# Mutating an antibody Fv against ribosomal RNA large subunit methyltransferase H

The starting design was an antibody Fv that sat across a helix of ribosomal RNA large subunit methyltransferase H from Pseudomonadota. All structures and binding effects here were computed, not measured.

Target sequence: MKITLGVIGKCKAGSPEGEIIARYAERMKWTLNIREKDNASQQDEARFLQFCIAPGAKVVVLDERGKNISSPELAGIVENWMLSGCSEICFLIGGADGHLDSTRQKADLLLSFGRLTLPHILMRAVLTEQIYRIETIIGGHPYHRA

Starting design: VH: EVKLEESGGGLVQPGGSMKLSCAASGFTVSEDTMDWVRQSPEKGLEWVAEINNEEGEIAIHYAESVKGRFTVSRDDSKSSVYLQMNSLRAEDTGIYYCSGYLLRYWGQGTLVTVSA VL: QVVLTQSPGIMSASPGEKVTITCSASSSLDSMYWFQQKPGTSPKLWIYSTDNLVSGVPARFRGSGSGTSYSLTISRMEAEDAATYYCQQSDNKPLTFGGGTKLEIK

Co-folded model of the target and the binder:
Amino acid sequence: MKITLGVIGKCKAGSPEGEIIARYAERMKWTLNIREKDNASQQDEARFLQFCIAPGAKVVVLDERGKNISSPELAGIVENWMLSGCSEICFLIGGADGHLDSTRQKADLLLSFGRLTLPHILMRAVLTEQIYRIETIIGGHPYHRA
Amino acid sequence: EVKLEESGGGLVQPGGSMKLSCAASGFTVSEDTMDWVRQSPEKGLEWVAEINNEEGEIAIHYAESVKGRFTVSRDDSKSSVYLQMNSLRAEDTGIYYCSGYLLRYWGQGTLVTVSA
Amino acid sequence: QVVLTQSPGIMSASPGEKVTITCSASSSLDSMYWFQQKPGTSPKLWIYSTDNLVSGVPARFRGSGSGTSYSLTISRMEAEDAATYYCQQSDNKPLTFGGGTKLEIK
Repeated sequence: MKITLGVIGKCKAGSPEGEIIARYAERMKWTLNIREKDNASQQDEARFLQFCIAPGAKVVVLDERGKNISSPELAGIVENWMLSGCSEICFLIGGADGHLDSTRQKADLLLSFGRLTLPHILMRAVLTEQIYRIETIIGGHPYHRA
Repeated sequence: EVKLEESGGGLVQPGGSMKLSCAASGFTVSEDTMDWVRQSPEKGLEWVAEINNEEGEIAIHYAESVKGRFTVSRDDSKSSVYLQMNSLRAEDTGIYYCSGYLLRYWGQGTLVTVSA
Repeated sequence: QVVLTQSPGIMSASPGEKVTITCSASSSLDSMYWFQQKPGTSPKLWIYSTDNLVSGVPARFRGSGSGTSYSLTISRMEAEDAATYYCQQSDNKPLTFGGGTKLEIK
């Protein structure tokens, strides 16, 4: 499985969030590619994020309006995509002003991490951990404990 | 498997009219930005017109060189975009490309020749 | 309107040489896009948002720059890289392209 993270905001090497991201990315068997863009106008950000979507990829958009689901539920969704022939998933994290409707309309899953407001760099670290977690659930690794 | 196919090009006299069509498959024209771009040896690549959605409404933009003479439209039921070209001039001669998804996907182009 | 000036207009490179194509903008931009075009074909998006390679583009390609100065670099020229390269901006309407750089293999 190839995973692409399209994200707004550049994460400094050596920051706490960057170290968390690197830690989980190193543990994954799936390929993780992160595409970053500096903060810009909402339209320029959306243009970048939509370009991160490879043809045929399933798209997960992180948005406060999204579904708030459990890790096993997310793993189930991803596993179903894999069984239907999906080889690439693109996760999109917007900037401070959120996503344009055109970006949200690309989503195969609109996903929320809950009602709390989190900094977008911290959300990136949390998402990276969740991607590793759902990989372990699908593969039967004991990292996830219900 | 995005495919864009232009048609409707050909030879036309100055002052004439022509309508280009672009048939799209593999994505939804009503939800994506669609552009017309032309290419000539003299001017290179030149953006002509765009149809998209801005703030929930259809937005259409034209290059100054074609404003008032060219009209972009789309037919969502046929997954098609059109370029109506009126009052054609010799400088409108070129290969006309239909492009989608913010210039990511391109058709093969259709040649328009404006000559007396 | 934003004018994009590419340099050089035409260049040749031997296999294995480093190639750099530049694009200068008449006003500051947030990002630059690059297209590759071979004779008889339509332009292909090659690099998006300054430094991101489109899937399938060889890793020897690199995009860089900011503000008014952008470049496309090939670390080691290969015969298949011979093409015309265009820079393109979408920050401002009208969308504009550079005049192109024709890259030939020696």

Numbering is sequential along each chain. Light Y33, L45 and Y48 and heavy L102 and R104 surrounded target F51, while the light-chain loops met target K37, D44, R47 and F48. The heavy chain also reached target Q50, I53 and K106.

## Heavy Y101W

Heavy Y101, in CDR-H3, hydrogen-bonded to the backbone of target Q50 and lay against target Q50 and K106. Tryptophan made for a better predicted binder and was carried forward. It kept the backbone bond and shifted its packing to target I53, whose hydrophobic side chain probably suited the larger ring. Light D30 also gained a hydrogen bond to target S41.

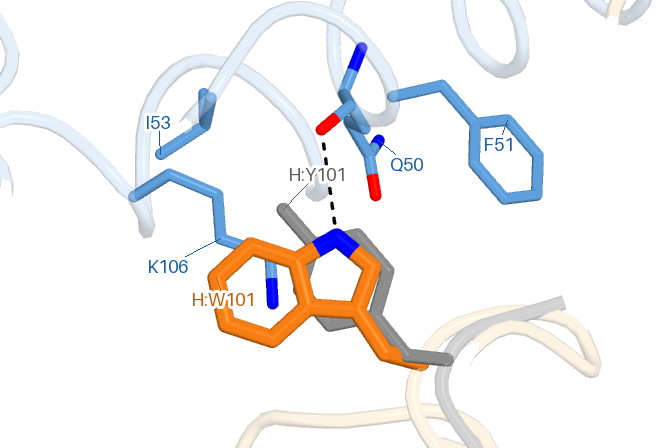
Heavy Y101W, with the old side chain in gray, the new one in orange, and target Q50, F51, I53 and K106 in blue. The close-ups each come from a single predicted structure, whose polar contacts are dashed; the discussion ignores those that don't recur across predictions.

## Heavy D32Y

Heavy D32, in CDR-H1, formed a salt bridge with target K106. With the running best as the baseline, tyrosine raised predicted affinity and was kept. The ring rested against that lysine, suggesting that covering its hydrocarbon stem could outweigh pairing with its charge. Elsewhere, heavy W101 reached target P55, and light D91 gained a salt bridge with target R47.

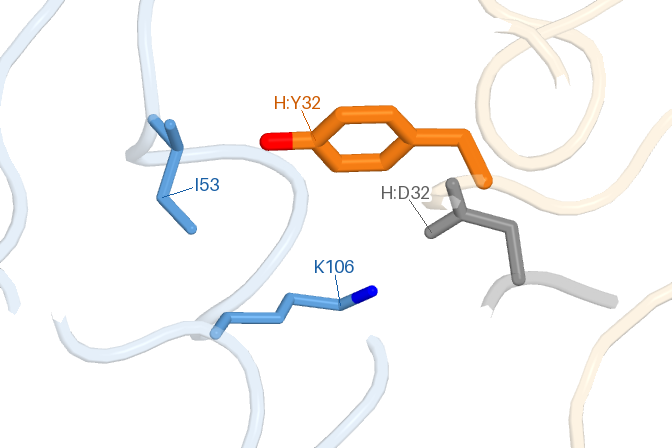
Heavy D32Y beside target I53 and K106.

## Heavy W101E

Heavy W101 bonded to the backbone of target Q50 and contacted target I53 and P55. According to the prediction, the glutamate variant bound far worse than the running best. It could not be placed reliably, plausibly because a carboxylate can neither cover nonpolar residues well nor donate a hydrogen bond as an indole does.

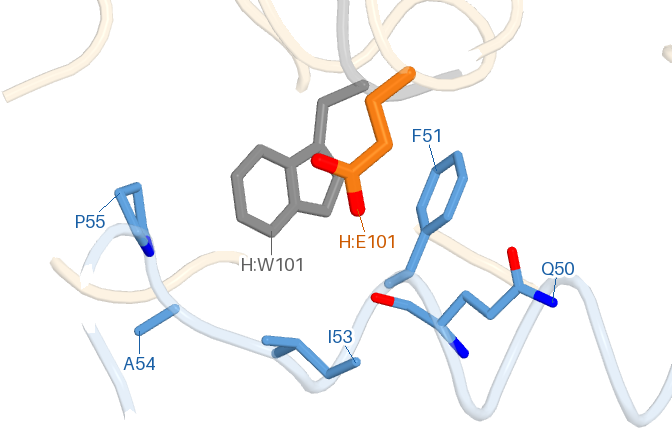
Heavy W101E with target Q50, F51, I53, A54 and P55.

## Light S49V

Light S49, in CDR-L2, hydrogen-bonded to target K37 and sat against target F48. Valine made for a far worse predicted binder, with no dependable binding pose. Losing the hydroxyl was a likely cause, and branching may have added crowding.

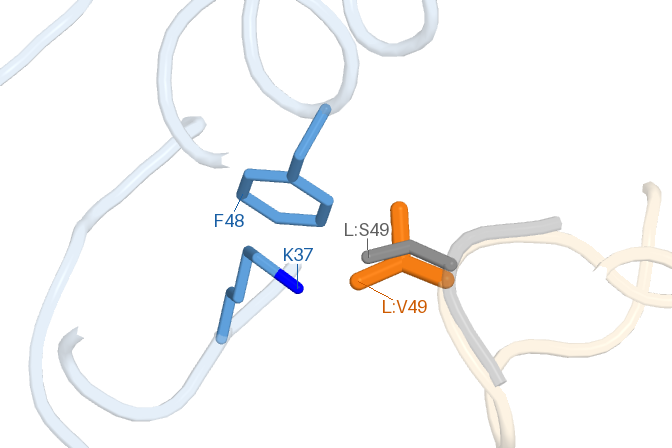
Light S49V laid onto the earlier design's pose, near target K37 and F48.

## Light D91Q

Light D91, in CDR-L3, paired with target R47 but also lay near the like charge of target D44. Glutamine sharply lowered predicted affinity relative to the running best. It held no stable contact, and light S90 lost its backbone hydrogen bond to target R47, although light D30 gained contacts with target A40 and S41. The salt bridge apparently mattered more than any repulsion relieved.

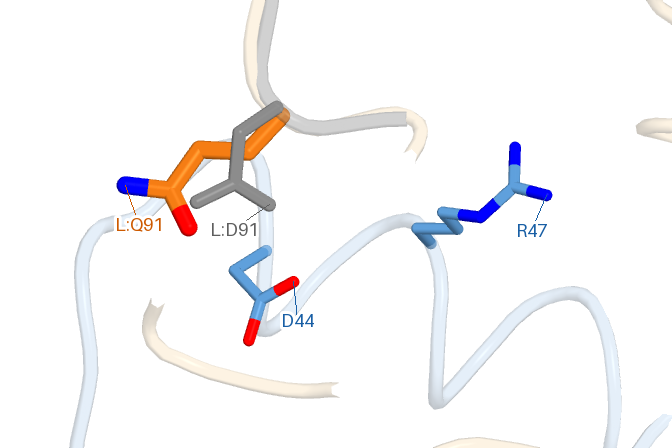
Light D91Q with target D44 and R47.

## Light S31D and Y48P

Light S31, in CDR-L1, hydrogen-bonded to target D44, while the framework residue light Y48 leaned on target F48 and F51. The double variant was predicted to bind far worse than the running best, and its pose was uncertain. Aspartate could have repelled target D44, and proline removed an aromatic ring and may have distorted the backbone. Their effects could not be separated.

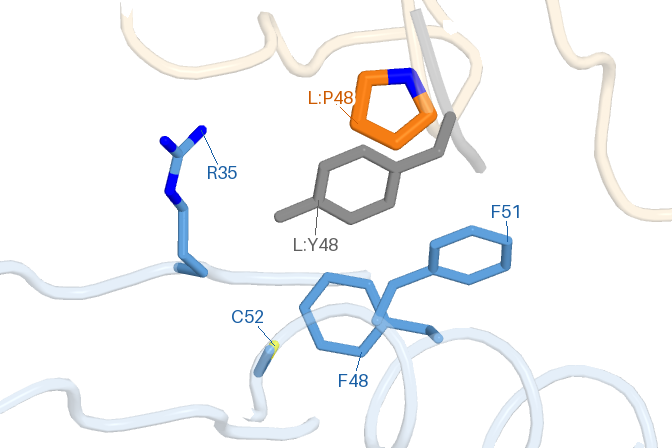
Light Y48P laid onto the earlier design's pose, with target R35, F48, F51 and C52.

## Light D91Y

This mutation put tyrosine in place of light D91, the salt-bridge partner of target R47. It made for a much poorer binder in the prediction. No reliable complex emerged, but together with the glutamine result it suggested that this position needed its negative charge.

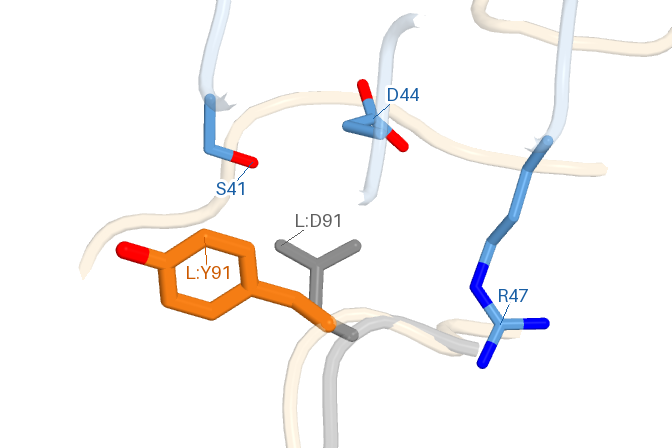
Light D91Y near target S41, D44 and R47.

## Light S55F and S90Y

Light S55, in CDR-L2, grazed target R35, and light S90, in CDR-L3, met target R47 through packing and a backbone hydrogen bond. The pair kept predicted affinity near baseline and was not retained. Light F55 remained peripheral, while light Y90 kept the packing without the bond. Neither ring seemed to find much new surface.

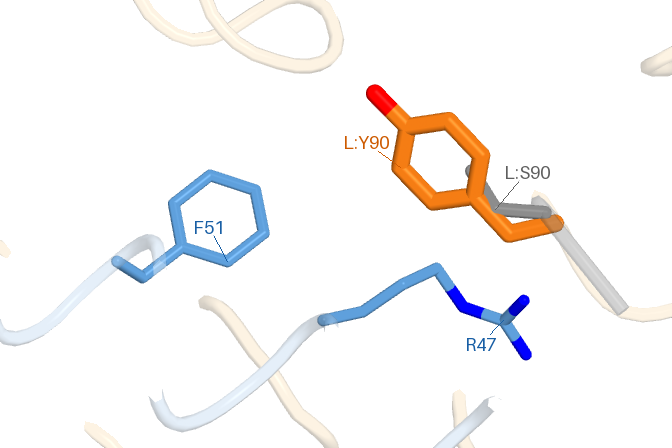
Light S90Y beside target R47 and F51.

## Light S49L

Leucine replaced light S49, which contacted target K37 and F48. According to the prediction, this variant bound far worse than the running best, and it had no trustworthy pose. Like valine, leucine offered the lysine no polar partner, which probably contributed.

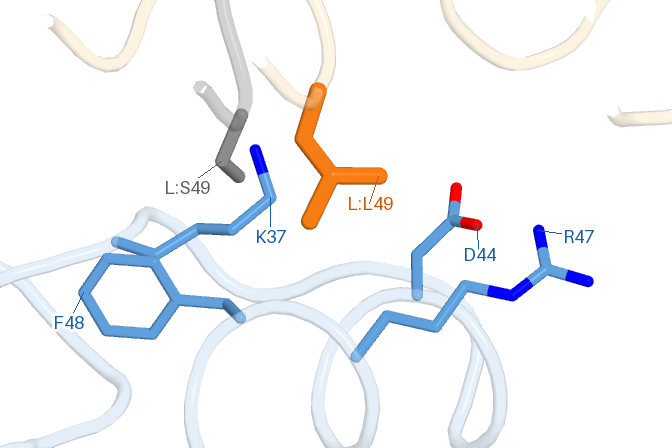
Light S49L with target K37, D44, R47 and F48.

## Heavy E31K and light N52F

Heavy E31, in CDR-H1, made a backbone hydrogen bond to target K106. Light N52, in CDR-L2, only brushed target R35, E36 and F48. Together the mutations made for a better predicted binder, and both were carried forward.

Heavy K31 kept its bond and added a salt bridge with target D108, while light F52 settled against target K37 and F48. Light Y48 gained a hydrogen bond to target R35. In exchange, heavy L102 lost contact with target Q50 and F51, and light D51 lost a salt bridge with target K10. Charge matching, aromatic packing or both could explain the gain.

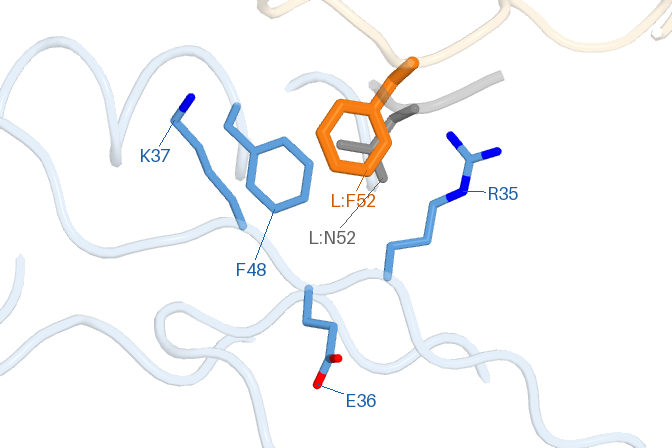
Light N52F with target R35, E36, K37 and F48.

## Heavy L102Q

Heavy L102, in CDR-H3, rested on target R47. Glutamine left predicted affinity about level with the running best, so leucine stayed. The new side chain kept that contact and hydrogen-bonded to target Q50, perhaps only repaying the cost of removing water from its amide.

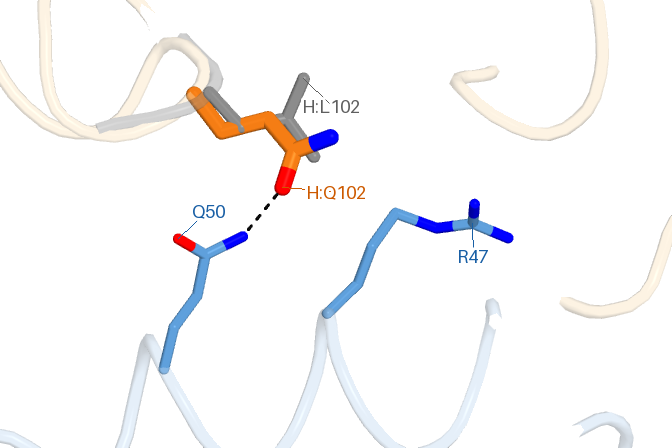
Heavy L102Q beside target R47 and Q50.

## Heavy G26L

Heavy G26, in CDR-H1, lay just within reach of target P55 and G56. The leucine variant was predicted to bind worse than the running best. It made no lasting target contact, so the contacts explained little. The loop may have needed glycine's backbone freedom.

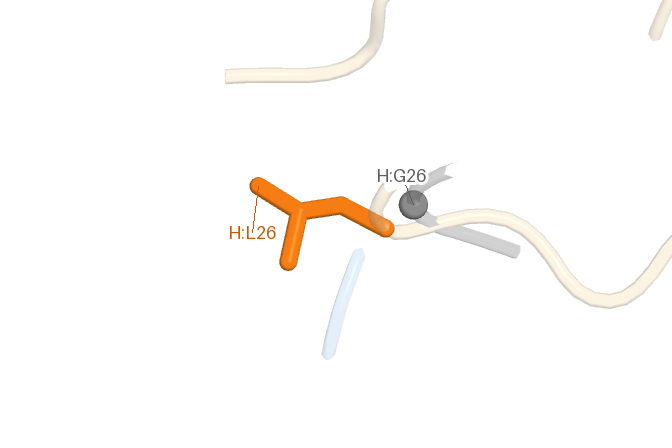
Heavy G26L, with no target residue close enough to draw.

## Heavy Y32F and light L53N

Heavy Y32 lay against target K106, and light L53, in CDR-L2, skimmed target R35. These mutations made for an essentially unchanged predicted binder and were set aside. Heavy F32 preserved the packing, suggesting that the hydroxyl was dispensable. Light N53 had no stable contact, light Y48 lost its bond to target R35, and light F52 left target K37.

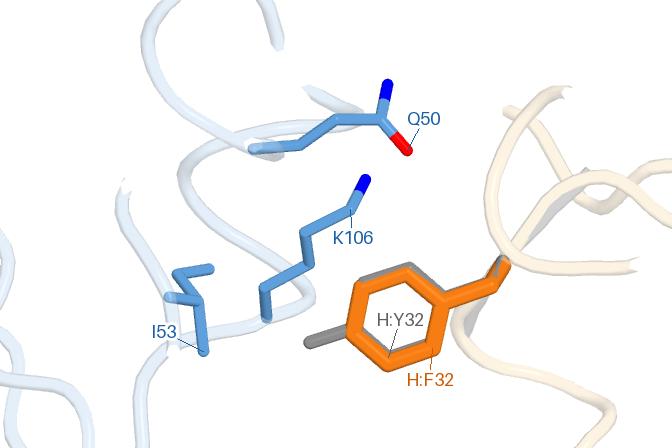
Heavy Y32F with target Q50, I53 and K106.

## Heavy E55D

Heavy E55, in CDR-H2, made only glancing contact with target D101 and Q105. Aspartate kept computed affinity around baseline and was not adopted. It sat near the like charge of target D101, presumably tolerable at the edge of the interface.

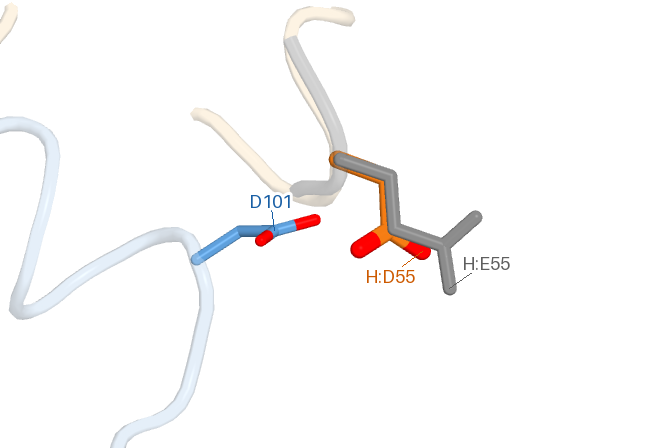
Heavy E55D near target D101.

## Light S49D

Light S49 still hydrogen-bonded to target K37 and touched target F48. In the prediction, the aspartate variant bound worse than the running best. It packed against both residues and formed a salt bridge with the lysine, but it also approached target D44, and light F52 lost contact with target K37. Repulsion and disturbed packing may have outweighed the new charge pair.

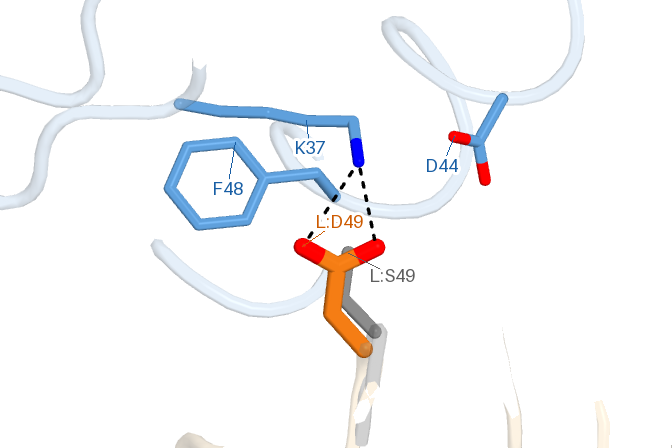
Light S49D with target K37, D44 and F48.

## Light V54E

Light V54, in CDR-L2, had no persistent contact with the target. Glutamate made for a better predicted binder and was kept. It had no steady contact either, although heavy E54 gained a backbone hydrogen bond to target S102 and heavy L102 regained target F51. The effect may have been indirect, and the contacts did not establish a cause.

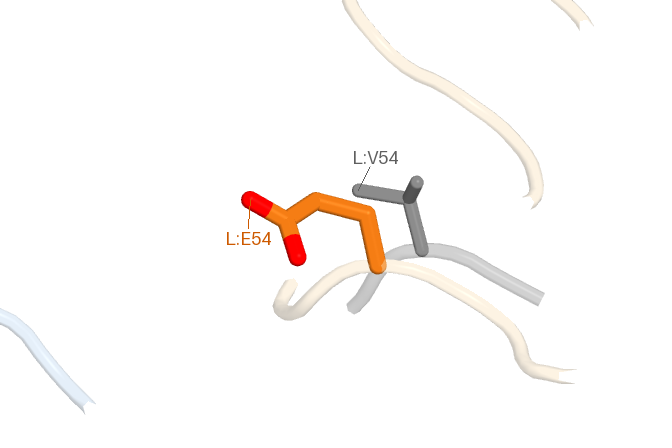
Light V54E, with no target residue close enough to draw.

## Heavy W101L

Heavy W101 bonded to the backbone of target Q50 and covered target Q50, I53 and P55. Against the running best, leucine greatly lowered predicted affinity. It merely grazed target Q50 and F51, and heavy K31 lost its backbone bond to target K106. Heavy Y32 and L102 picked up target Q50, and light S90 picked up target R47, without compensating. Hydrophobicity alone apparently could not replace the ring's reach and hydrogen bond.

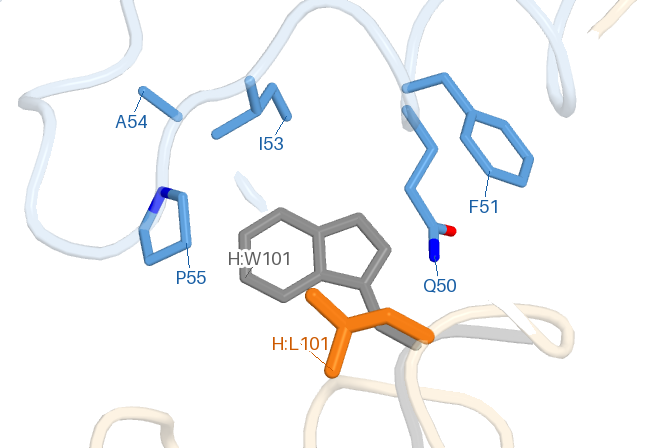
Heavy W101L with target Q50, F51, I53, A54 and P55.

## The final design

The overall best carried heavy E31K, D32Y and Y101W with light N52F and V54E. It was predicted to bind far better than the start, with a confidently modelled interface.

Final design: VH: EVKLEESGGGLVQPGGSMKLSCAASGFTVSKYTMDWVRQSPEKGLEWVAEINNEEGEIAIHYAESVKGRFTVSRDDSKSSVYLQMNSLRAEDTGIYYCSGWLLRYWGQGTLVTVSA VL: QVVLTQSPGIMSASPGEKVTITCSASSSLDSMYWFQQKPGTSPKLWIYSTDFLESGVPARFRGSGSGTSYSLTISRMEAEDAATYYCQQSDNKPLTFGGGTKLEIK

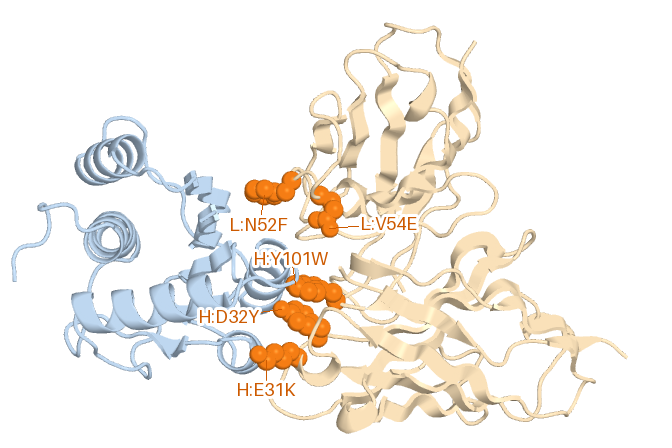
The final complex, with the target in pale blue, the binder in pale orange and the mutated side chains as orange spheres.

## What this target wanted from a binder

The predictions favored aromatic packing framed by specific polar contacts. Heavy 101 did best as tryptophan, covering target I53 and P55 while bonding to the backbone of target Q50. Heavy 32 suited an aromatic ring against target K106. Light Y33, L45 and Y48 and heavy L102 and R104 enclosed target F51, with the arginine also bonding to the target backbone.

On the polar side, the predictions favored a small serine at light 49 for target K37 and aspartate at light 91 for target R47. Heavy K31 and light F52 helped as a pair, finishing against target K106 and target R35 and F48, respectively. Light E54 helped for unclear reasons.

The changes to avoid, by these predictions, were glutamate or leucine at heavy 101, hydrophobic or acidic replacements at light 49, neutral replacements at light 91, leucine at heavy 26, and light S31D combined with Y48P.